# Reading a minibinder interface on an RNase H-like domain protein

The target is a reverse transcriptase RNase H-like domain-containing protein from the rust fungus Austropuccinia psidii MF-1, possibly just one domain of it. The site is a largely helical surface where nonpolar side chains lie among charged and polar ones.

Target sequence: MKISLKKCNFGQEEVLALGHKLSGLGLAIDQNKVAAVLQKPVPKSIKEMQYLLGFASYYRNQIQNFSHITSSLYRLCSKDVVFEITKERRDAYERIKHELTNAPVLILPNFELPFNLYIDAACSQGLEAALHQRQIVDGEPREGVICYMSRQLKDSEARYGATQTECLYLVWALEKLHYYLEGAFFEVYTDCTALKSLLNMKTTNR

Starting binder: GMFWDLFGALLDLLLELSKENIKDEDELKRIEDAIQEAKDSVEEVLKIDKSGSSGSSAKRAYYPAKRDNAADKVVLLIFNQ

Backbone model:
Amino acid sequence: MKISLKKCNFGQEEVLALGHKLSGLGLAIDQNKVAAVLQKPVPKSIKEMQYLLGFASYYRNQIQNFSHITSSLYRLCSKDVVFEITKERRDAYERIKHELTNAPVLILPNFELPFNLYIDAACSQGLEAALHQRQIVDGEPREGVICYMSRQLKDSEARYGATQTECLYLVWALEKLHYYLEGAFFEVYTDCTALKSLLNMKTTNR
Amino acid sequence: GMFWDLFGALLDLLLELSKENIKDEDELKRIEDAIQEAKDSVEEVLKIDKSGSSGSSAKRAYYPAKRDNAADKVVLLIFNQ
């Protein structure tokens, strides 16, 4: 990754690189890049929609529930689907623009501190995870987001039982986040009581 | 170490749950194959750990610096109410 220094003011440090702004607050989406997309009308062809989805996907780690938000738009790009901007798809498009504008600044990880991994099994059609960390910033505790992760469930996976789906989420999240988690303490937050119980039994026996 | 042992145990649990809940033999076969691929990957990672303990510093450019051994532990706890 290359970093380009566009402007440095005494007392303020920002770096603009590859569509992002890196500062003392963390990593943010470069709003000048988002502004260009926000001014475009809703895509009116598969090609325009693919461009929008590619643009948004570049920032997907900063967008909570990305796969859920974009699912109807990706289906529009499928083979044998008539291109039609329904209310659902227009709402998805507006939601993408909202999230790109309002995405949180991602904090930088501190590998000496524990991570918090949130798994959300209640999301239909997709696997959703968020990696957080509680840090002390200017003497005050603050929990921030390191990244969001999401993917679509396959049609067959969408029919799995709740415990199986939650286990799948956790396996997937650990695989994708091993860079952060492999040598760290971390906690997993999930609503699935059965998975928690099964993991405690496996951990005790092993 | 501990992270990859946990990951392996979760793969075994996922397979067990899949066998209980999935009736389609083709879908179950795909899951078994995917889990086996993941297990093979874990074995490759563990083989590297055994052979390259003194050489681990060369990998820092892509991954965080190796932490203290106490930080290698994995703690699985705590859920919503």

The binder has 81 residues in three helices, and every residue numbered above 100 here belongs to the target. Structures and outcomes alike come from computer prediction, with nothing measured at the bench. Each mutant is built on the running best and compared with it.

## p.Glu27Ile + p.Leu77Arg

Glu27 in the binder's second helix hydrogen-bonds to target Ser156 and Tyr160, while Leu77 in the third shares a backbone hydrogen bond with Val188. What follows if one loses a charge and the other gains one?

Computed binding goes down, and the start remains the running best. The mutant cannot be placed reliably, so the cause stays open.

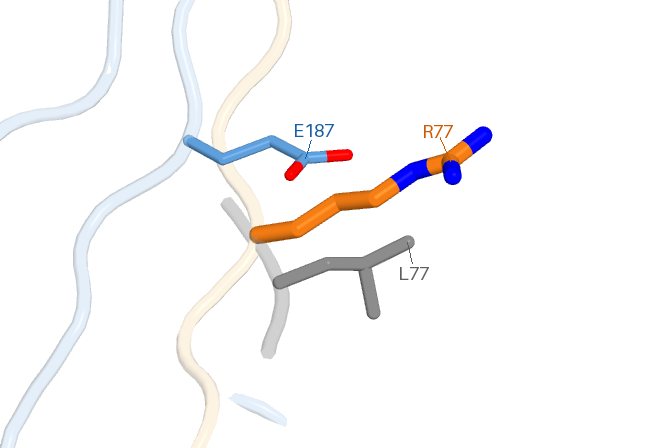
The p.Leu77Arg edit near target Glu187, with the old side chain gray, the new one orange and the target blue. In every panel, a dashed line is a polar contact in that particular model; the description keeps to bonds found in a majority of the models.

## p.Phe3Leu

Phe3, in the first helix, nestles among target Leu174, His178, Leu181, Glu182 and Phe186. Can leucine stand in?

The predicted loss is large, and no dependable binding arrangement emerges. Leucine is also nonpolar, but it probably fills this patch less fully than a broad ring.

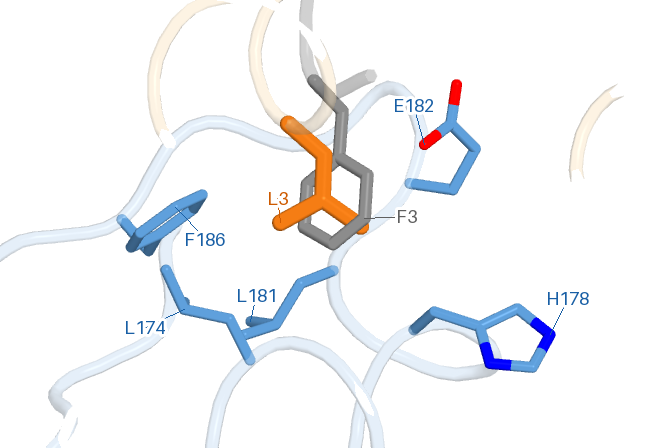
The p.Phe3Leu edit among target Leu174, His178, Leu181 and Phe186.

## p.Ala71Val

Ala71, in the third helix, makes no lasting contact with the target. What do two more methyl groups do?

Computed binding goes up, and Val71 is carried forward. It touches His178, and the binder shifts: Arg67 forms a salt bridge with Glu182, Val75 meets Glu175, and Phe79 gains a backbone hydrogen bond to Lys154, although Glu27 releases Ser156. The extra bulk may help seat the third helix.

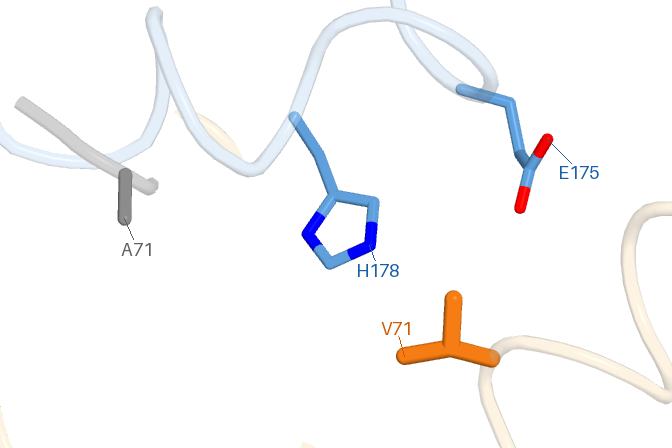
The p.Ala71Val edit by target Glu175 and His178, with the old binder overlaid on the new pose.

## p.Phe3Leu + p.Phe7Tyr

Phe3 still occupies its patch, and Phe7, a turn along, lies against Val171, Leu174 and Glu175. How does shrinking the first while adding a hydroxyl to the second fare?

The mutant scores below the running best and is dropped. Leu3 keeps the same neighbors, while Tyr7 hydrogen-bonds to the backbone of Leu174 and Glu175 but leaves Val171. The new bonds may not repay looser packing, though the two effects cannot be separated.

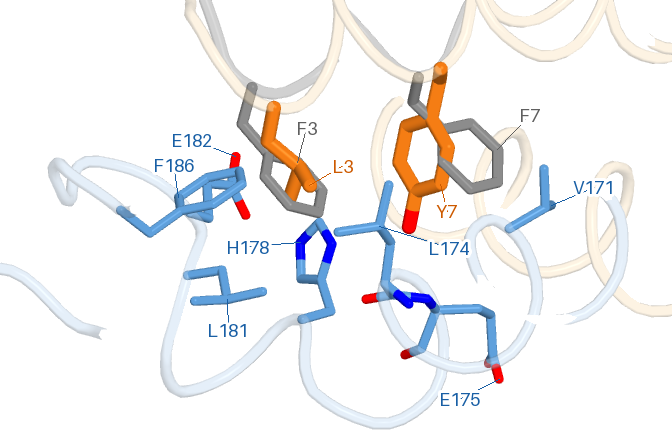
The p.Phe3Leu + p.Phe7Tyr edits with target Val171, Leu174, Glu175 and Phe186.

## p.Leu6Tyr + p.Leu10Ala

In the first helix, Leu6 touches target Phe186 and Leu10 touches Leu170. What if one grows and the other shrinks?

This is a predicted gain, and both edits join the running best. Tyr6 spans Leu174, Phe186 and Val188, Ala10 still reaches Leu170, and Leu14 picks up Val171. Perhaps the ring covers more nonpolar surface while alanine leaves it room, but the credit belongs to the pair.

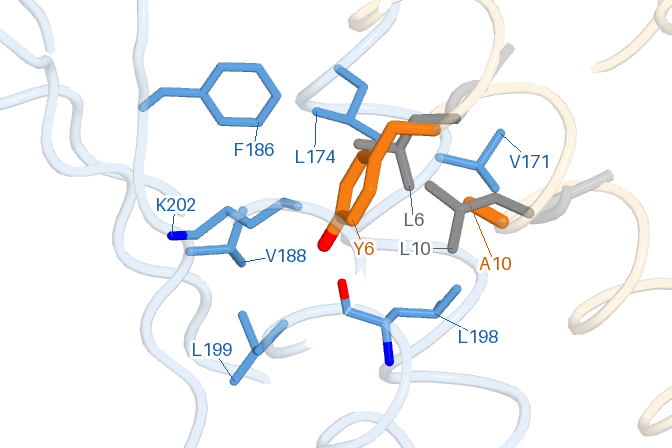
The p.Leu6Tyr + p.Leu10Ala edits facing target Leu174, Phe186, Val188 and Leu199.

## p.Phe3Val + p.Tyr6Trp

Binder Phe3 and Tyr6 now share Leu174 and Phe186 as partners. Can bulk move from position 3 to position 6?

Computed binding falls sharply, so both residues stay as they were. The mutant's placement is uncertain. Losing the Phe3 ring is a plausible cause, given p.Phe3Leu, though tryptophan may also crowd the site.

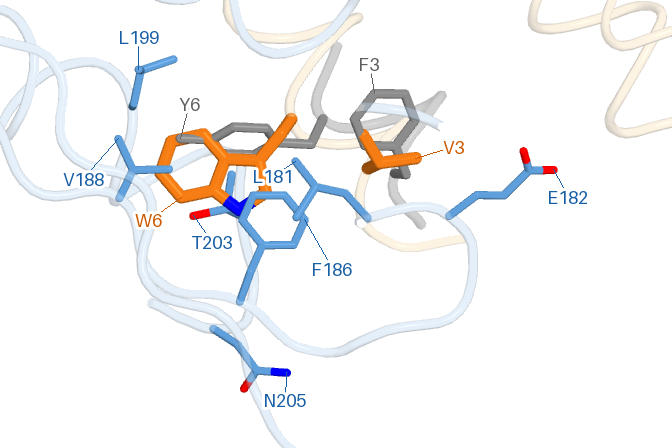
The p.Phe3Val + p.Tyr6Trp edits near target Leu181, Phe186, Val188 and Leu199.

## p.Ile22Thr

Ile22, in the loop after the first helix, rests on target Tyr160. Does a polar replacement matter?

The prediction hardly moves, and Ile22 stays. Thr22 hydrogen-bonds to Gln164 instead, apparently trading one modest contact for another.

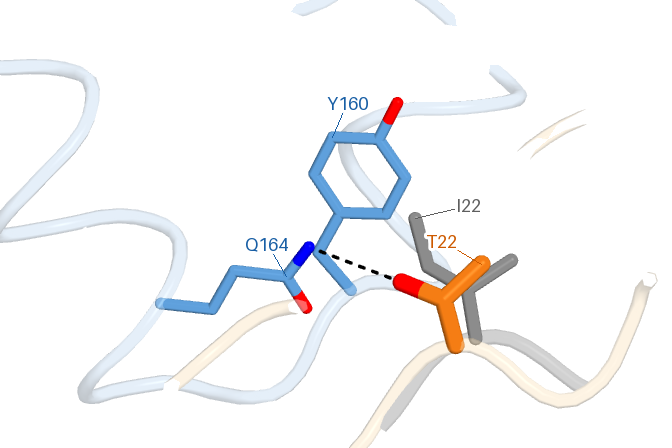
The p.Ile22Thr edit beside target Tyr160 and Gln164.

## p.Leu13Gly

Leu13, in the first helix, lies against target Cys167 and Leu198. What happens without its side chain?

The mutant scores far below the running best, with no trustworthy placement. Glycine removes nonpolar packing and tends to loosen helices, and either could explain the loss.

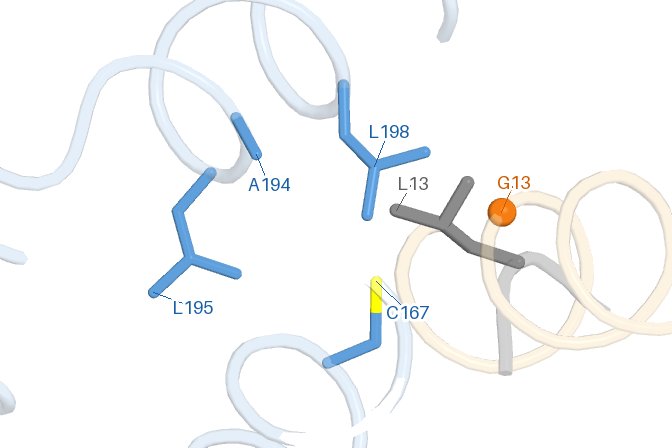
The p.Leu13Gly edit with target Cys167, Ala194, Leu195 and Leu198.

## p.Pro64Leu + p.Leu76Asp

In the running best, neither Pro64 nor Leu76 of the third helix holds a stable target contact. Will changing them register?

Computed binding goes up, and both edits are kept. Leu64 meets His178 and Asp76 forms a salt bridge with Lys154, while Arg60 pairs with Glu182. Leucine generally suits a helix better than proline, and aspartate complements a nearby positive charge, so either may contribute.

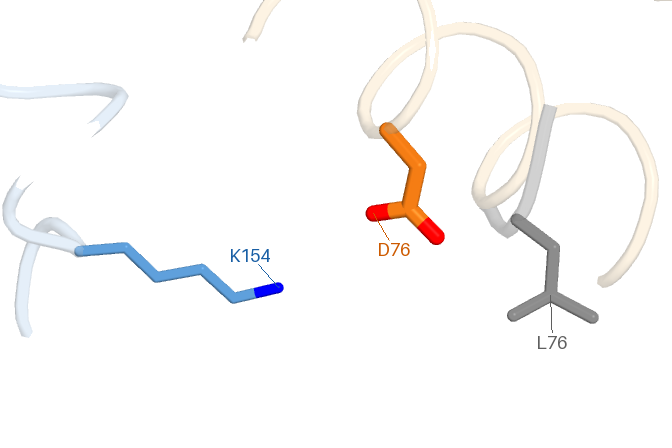
The p.Leu76Asp edit by target Lys154, with the old binder overlaid on the new pose.

## p.Ala10Arg + p.Phe79Leu

Ala10 touches Leu170. Phe79, late in the third helix, contacts Glu157, Tyr160, Gln164 and Leu168, and its backbone bonds to Ser156. How do arginine and leucine serve here?

A large predicted loss follows, and the pair is discarded. No reliable arrangement is available to inspect, but a long, charged arginine would plausibly fit badly against nonpolar Leu170. This mutant alone cannot assign the blame.

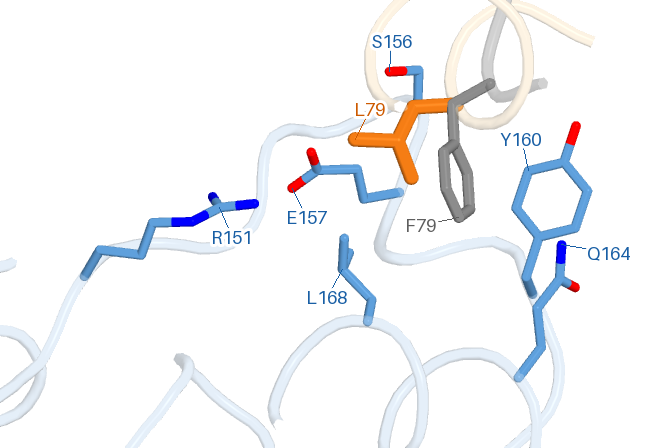
The p.Phe79Leu edit overlaid on the earlier design's pose, near target Ser156, Glu157, Tyr160 and Leu168.

## p.Gln81Leu

The binder's terminal Gln81 only grazes Ser156. What does a nonpolar end do?

Computed binding goes down, so glutamine remains. Leu81 finds no lasting partner, and Leu14 loses touch with Leu168. Leucine may simply be left exposed, though the contacts explain little.

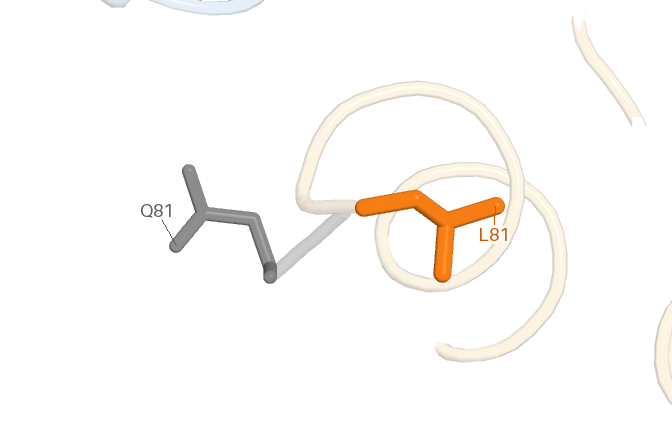
The p.Gln81Leu edit, with no target residue close enough to draw.

## p.Arg67Tyr + p.Phe79Val

Arg67 in the third helix brushes Glu175 and His178, while Phe79 retains its contacts around Tyr160 and Leu168. What comes of adding one ring and removing another?

The mutant scores about level with the running best and is not kept. Tyr67 settles against Glu175 and His178, Val79 moves to Leu153, and Asp76 loses its bridge to Lys154. Gains and losses may cancel.

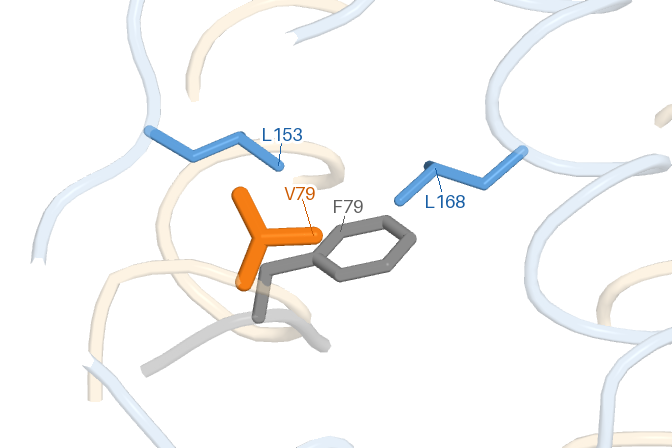
The p.Phe79Val edit by target Leu153 and Leu168.

## p.Asp76Gln + p.Ile78Pro

Asp76 pairs with Lys154, and nearby Ile78 skims Tyr160 and Gln164. How does the third helix take a neutral amide and a proline?

Computed binding is essentially unchanged, and neither edit is adopted. The binder shifts, with Gln76 touching Lys154 and making a backbone hydrogen bond to it, and Pro78 just reaching the same lysine. Glu16 gains a bridge to Lys202, so the Asp76 bridge seems replaceable.

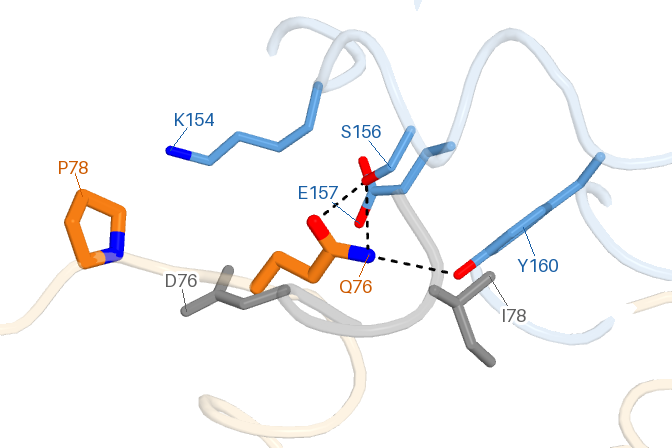
The p.Asp76Gln + p.Ile78Pro edits near target Lys154, Ser156, Glu157 and Tyr160.

## p.Ser18Asn

Ser18, in the first helix, hydrogen-bonds to Gln164. Does a longer polar side chain alter things?

There is no clear predicted change, and serine stays. Asn18 leans on Gln164 without the hydrogen bond, suggesting that this bond is not decisive.

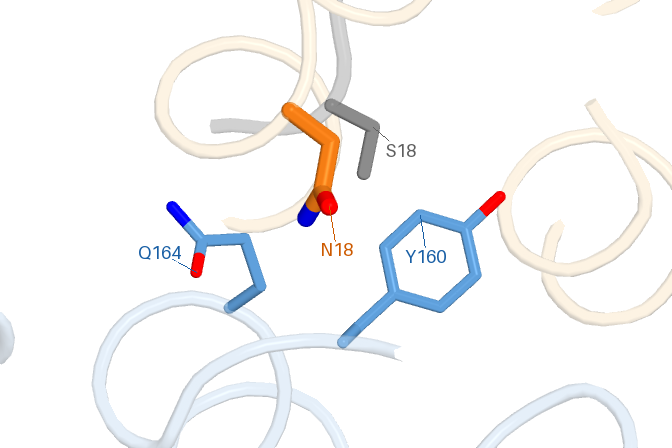
The p.Ser18Asn edit beside target Tyr160 and Gln164.

## p.Phe79Leu

Phe79 still lies along Glu157, Tyr160, Gln164 and Leu168, its backbone bonded to Ser156. What does leucine do on its own?

It scores above the running best and is carried forward. Leu79 sits against Leu153 and Leu168, a nonpolar pairing that probably suits it. Elsewhere Met2 reaches Phe186, Tyr6 reaches Leu199 and Glu16 bridges to Lys202, while Asp76 leaves Lys154. This points to Arg10 as the source of the earlier pair's loss.

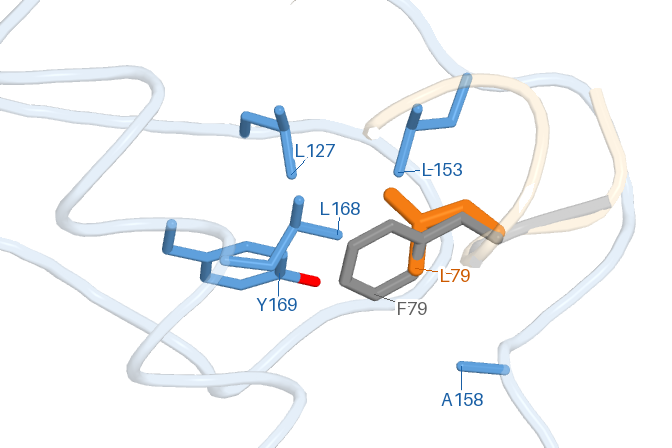
The p.Phe79Leu edit among target Leu127, Leu153, Leu168 and Tyr169.

## p.Asp12Asn + p.Gln81Arg

Asp12 in the first helix touches Lys202 and bridges to Arg206. Gln81 now rests on Leu153 and Lys154, bonding to the latter's backbone. What if both positions become more positive?

The result is a predicted loss, and both edits are dropped. Asn12 has no steady partner, Arg81 sits near the like-charged Arg159, and Glu16 loses its bridge to Lys202. Lost attraction and added repulsion could each play a part.

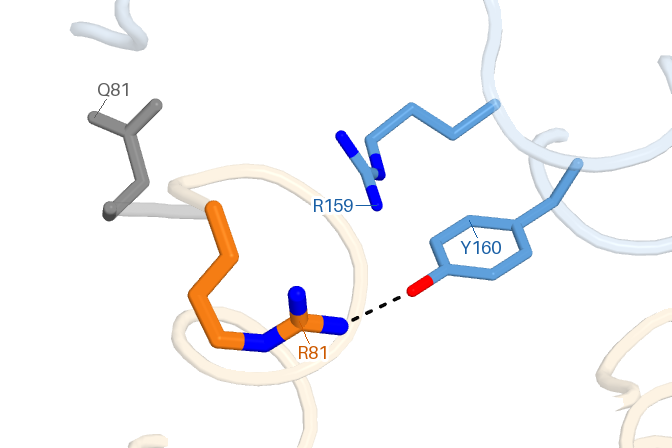
The p.Gln81Arg edit near target Arg159 and Tyr160.

## p.Met2Ser

Met2, at the start of the first helix, lies on target Phe185 and Phe186. How does a small polar residue compare?

Computed binding holds about steady, and Met2 remains. Ser2 makes no lasting contact, while Trp4 regains packing against Glu182. The methionine's contacts may add little.

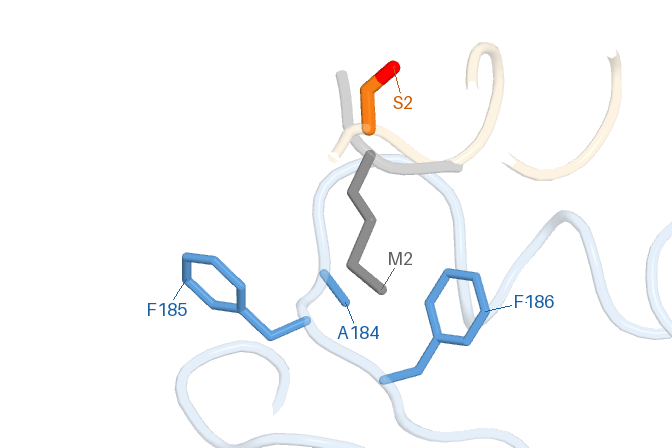
The p.Met2Ser edit by target Ala184, Phe185 and Phe186.

## p.Arg67Met + p.Val71Ile

Arg67 now touches Glu175 and hydrogen-bonds to His178, and Val71 contacts Val171 and Glu175. What does a greasier third helix bring?

The mutant roughly ties the running best, which stays in place. Met67 keeps Glu175 but lacks the hydrogen bond, and Ile71 keeps both of valine's partners. Similar packing probably explains the similar result.

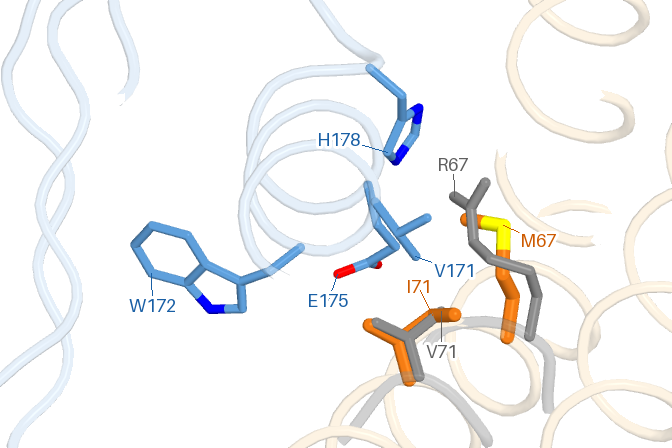
The p.Arg67Met + p.Val71Ile edits facing target Val171, Trp172, Glu175 and His178.

## The overall best and what the target favors

The best design of the series carries p.Leu6Tyr + p.Leu10Ala + p.Pro64Leu + p.Ala71Val + p.Leu76Asp + p.Phe79Leu. It scores far above the start, and its interface is predicted with confidence.

Final binder: GMFWDYFGAALDLLLELSKENIKDEDELKRIEDAIQEAKDSVEEVLKIDKSGSSGSSAKRAYYLAKRDNAVDKVVDLILNQ

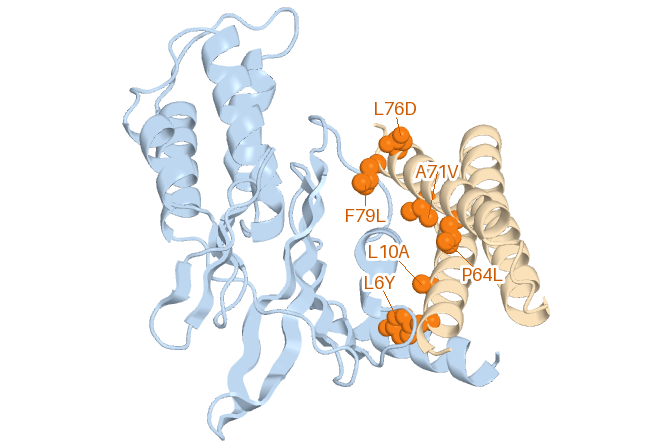
The whole final complex, with the target pale blue, the binder pale orange and side chains that differ from the start as orange spheres.

The predictions favor a nonpolar face on the binder's first helix. Phe3, Tyr6 and Phe7 gather around target Leu174, and Leu13 covers Cys167, Leu198 and Leu199. Single edits support a ring at position 3 and a substantial nonpolar side chain at 13, whereas Tyr6 and the small Ala10 are supported as a pair.

On the third helix, they favor moderate aliphatic side chains: valine at 71 against Val171 and Glu175, and leucine at 79 against Leu153 and Leu168. Leu64 and Asp76 are favored together, with Asp76 finally pairing with Arg151. Acidic Asp12 and Glu16 complement Arg206 and Lys202, though neither is tested alone. Positions 2, 18 and 22 tolerate the polar replacements tried.

The predictions argue against shrinking Phe3, putting glycine at 13 or arginine at 10, and ending the chain with leucine. They also disfavor making positions 12 and 81 jointly more positive, since both face basic target residues.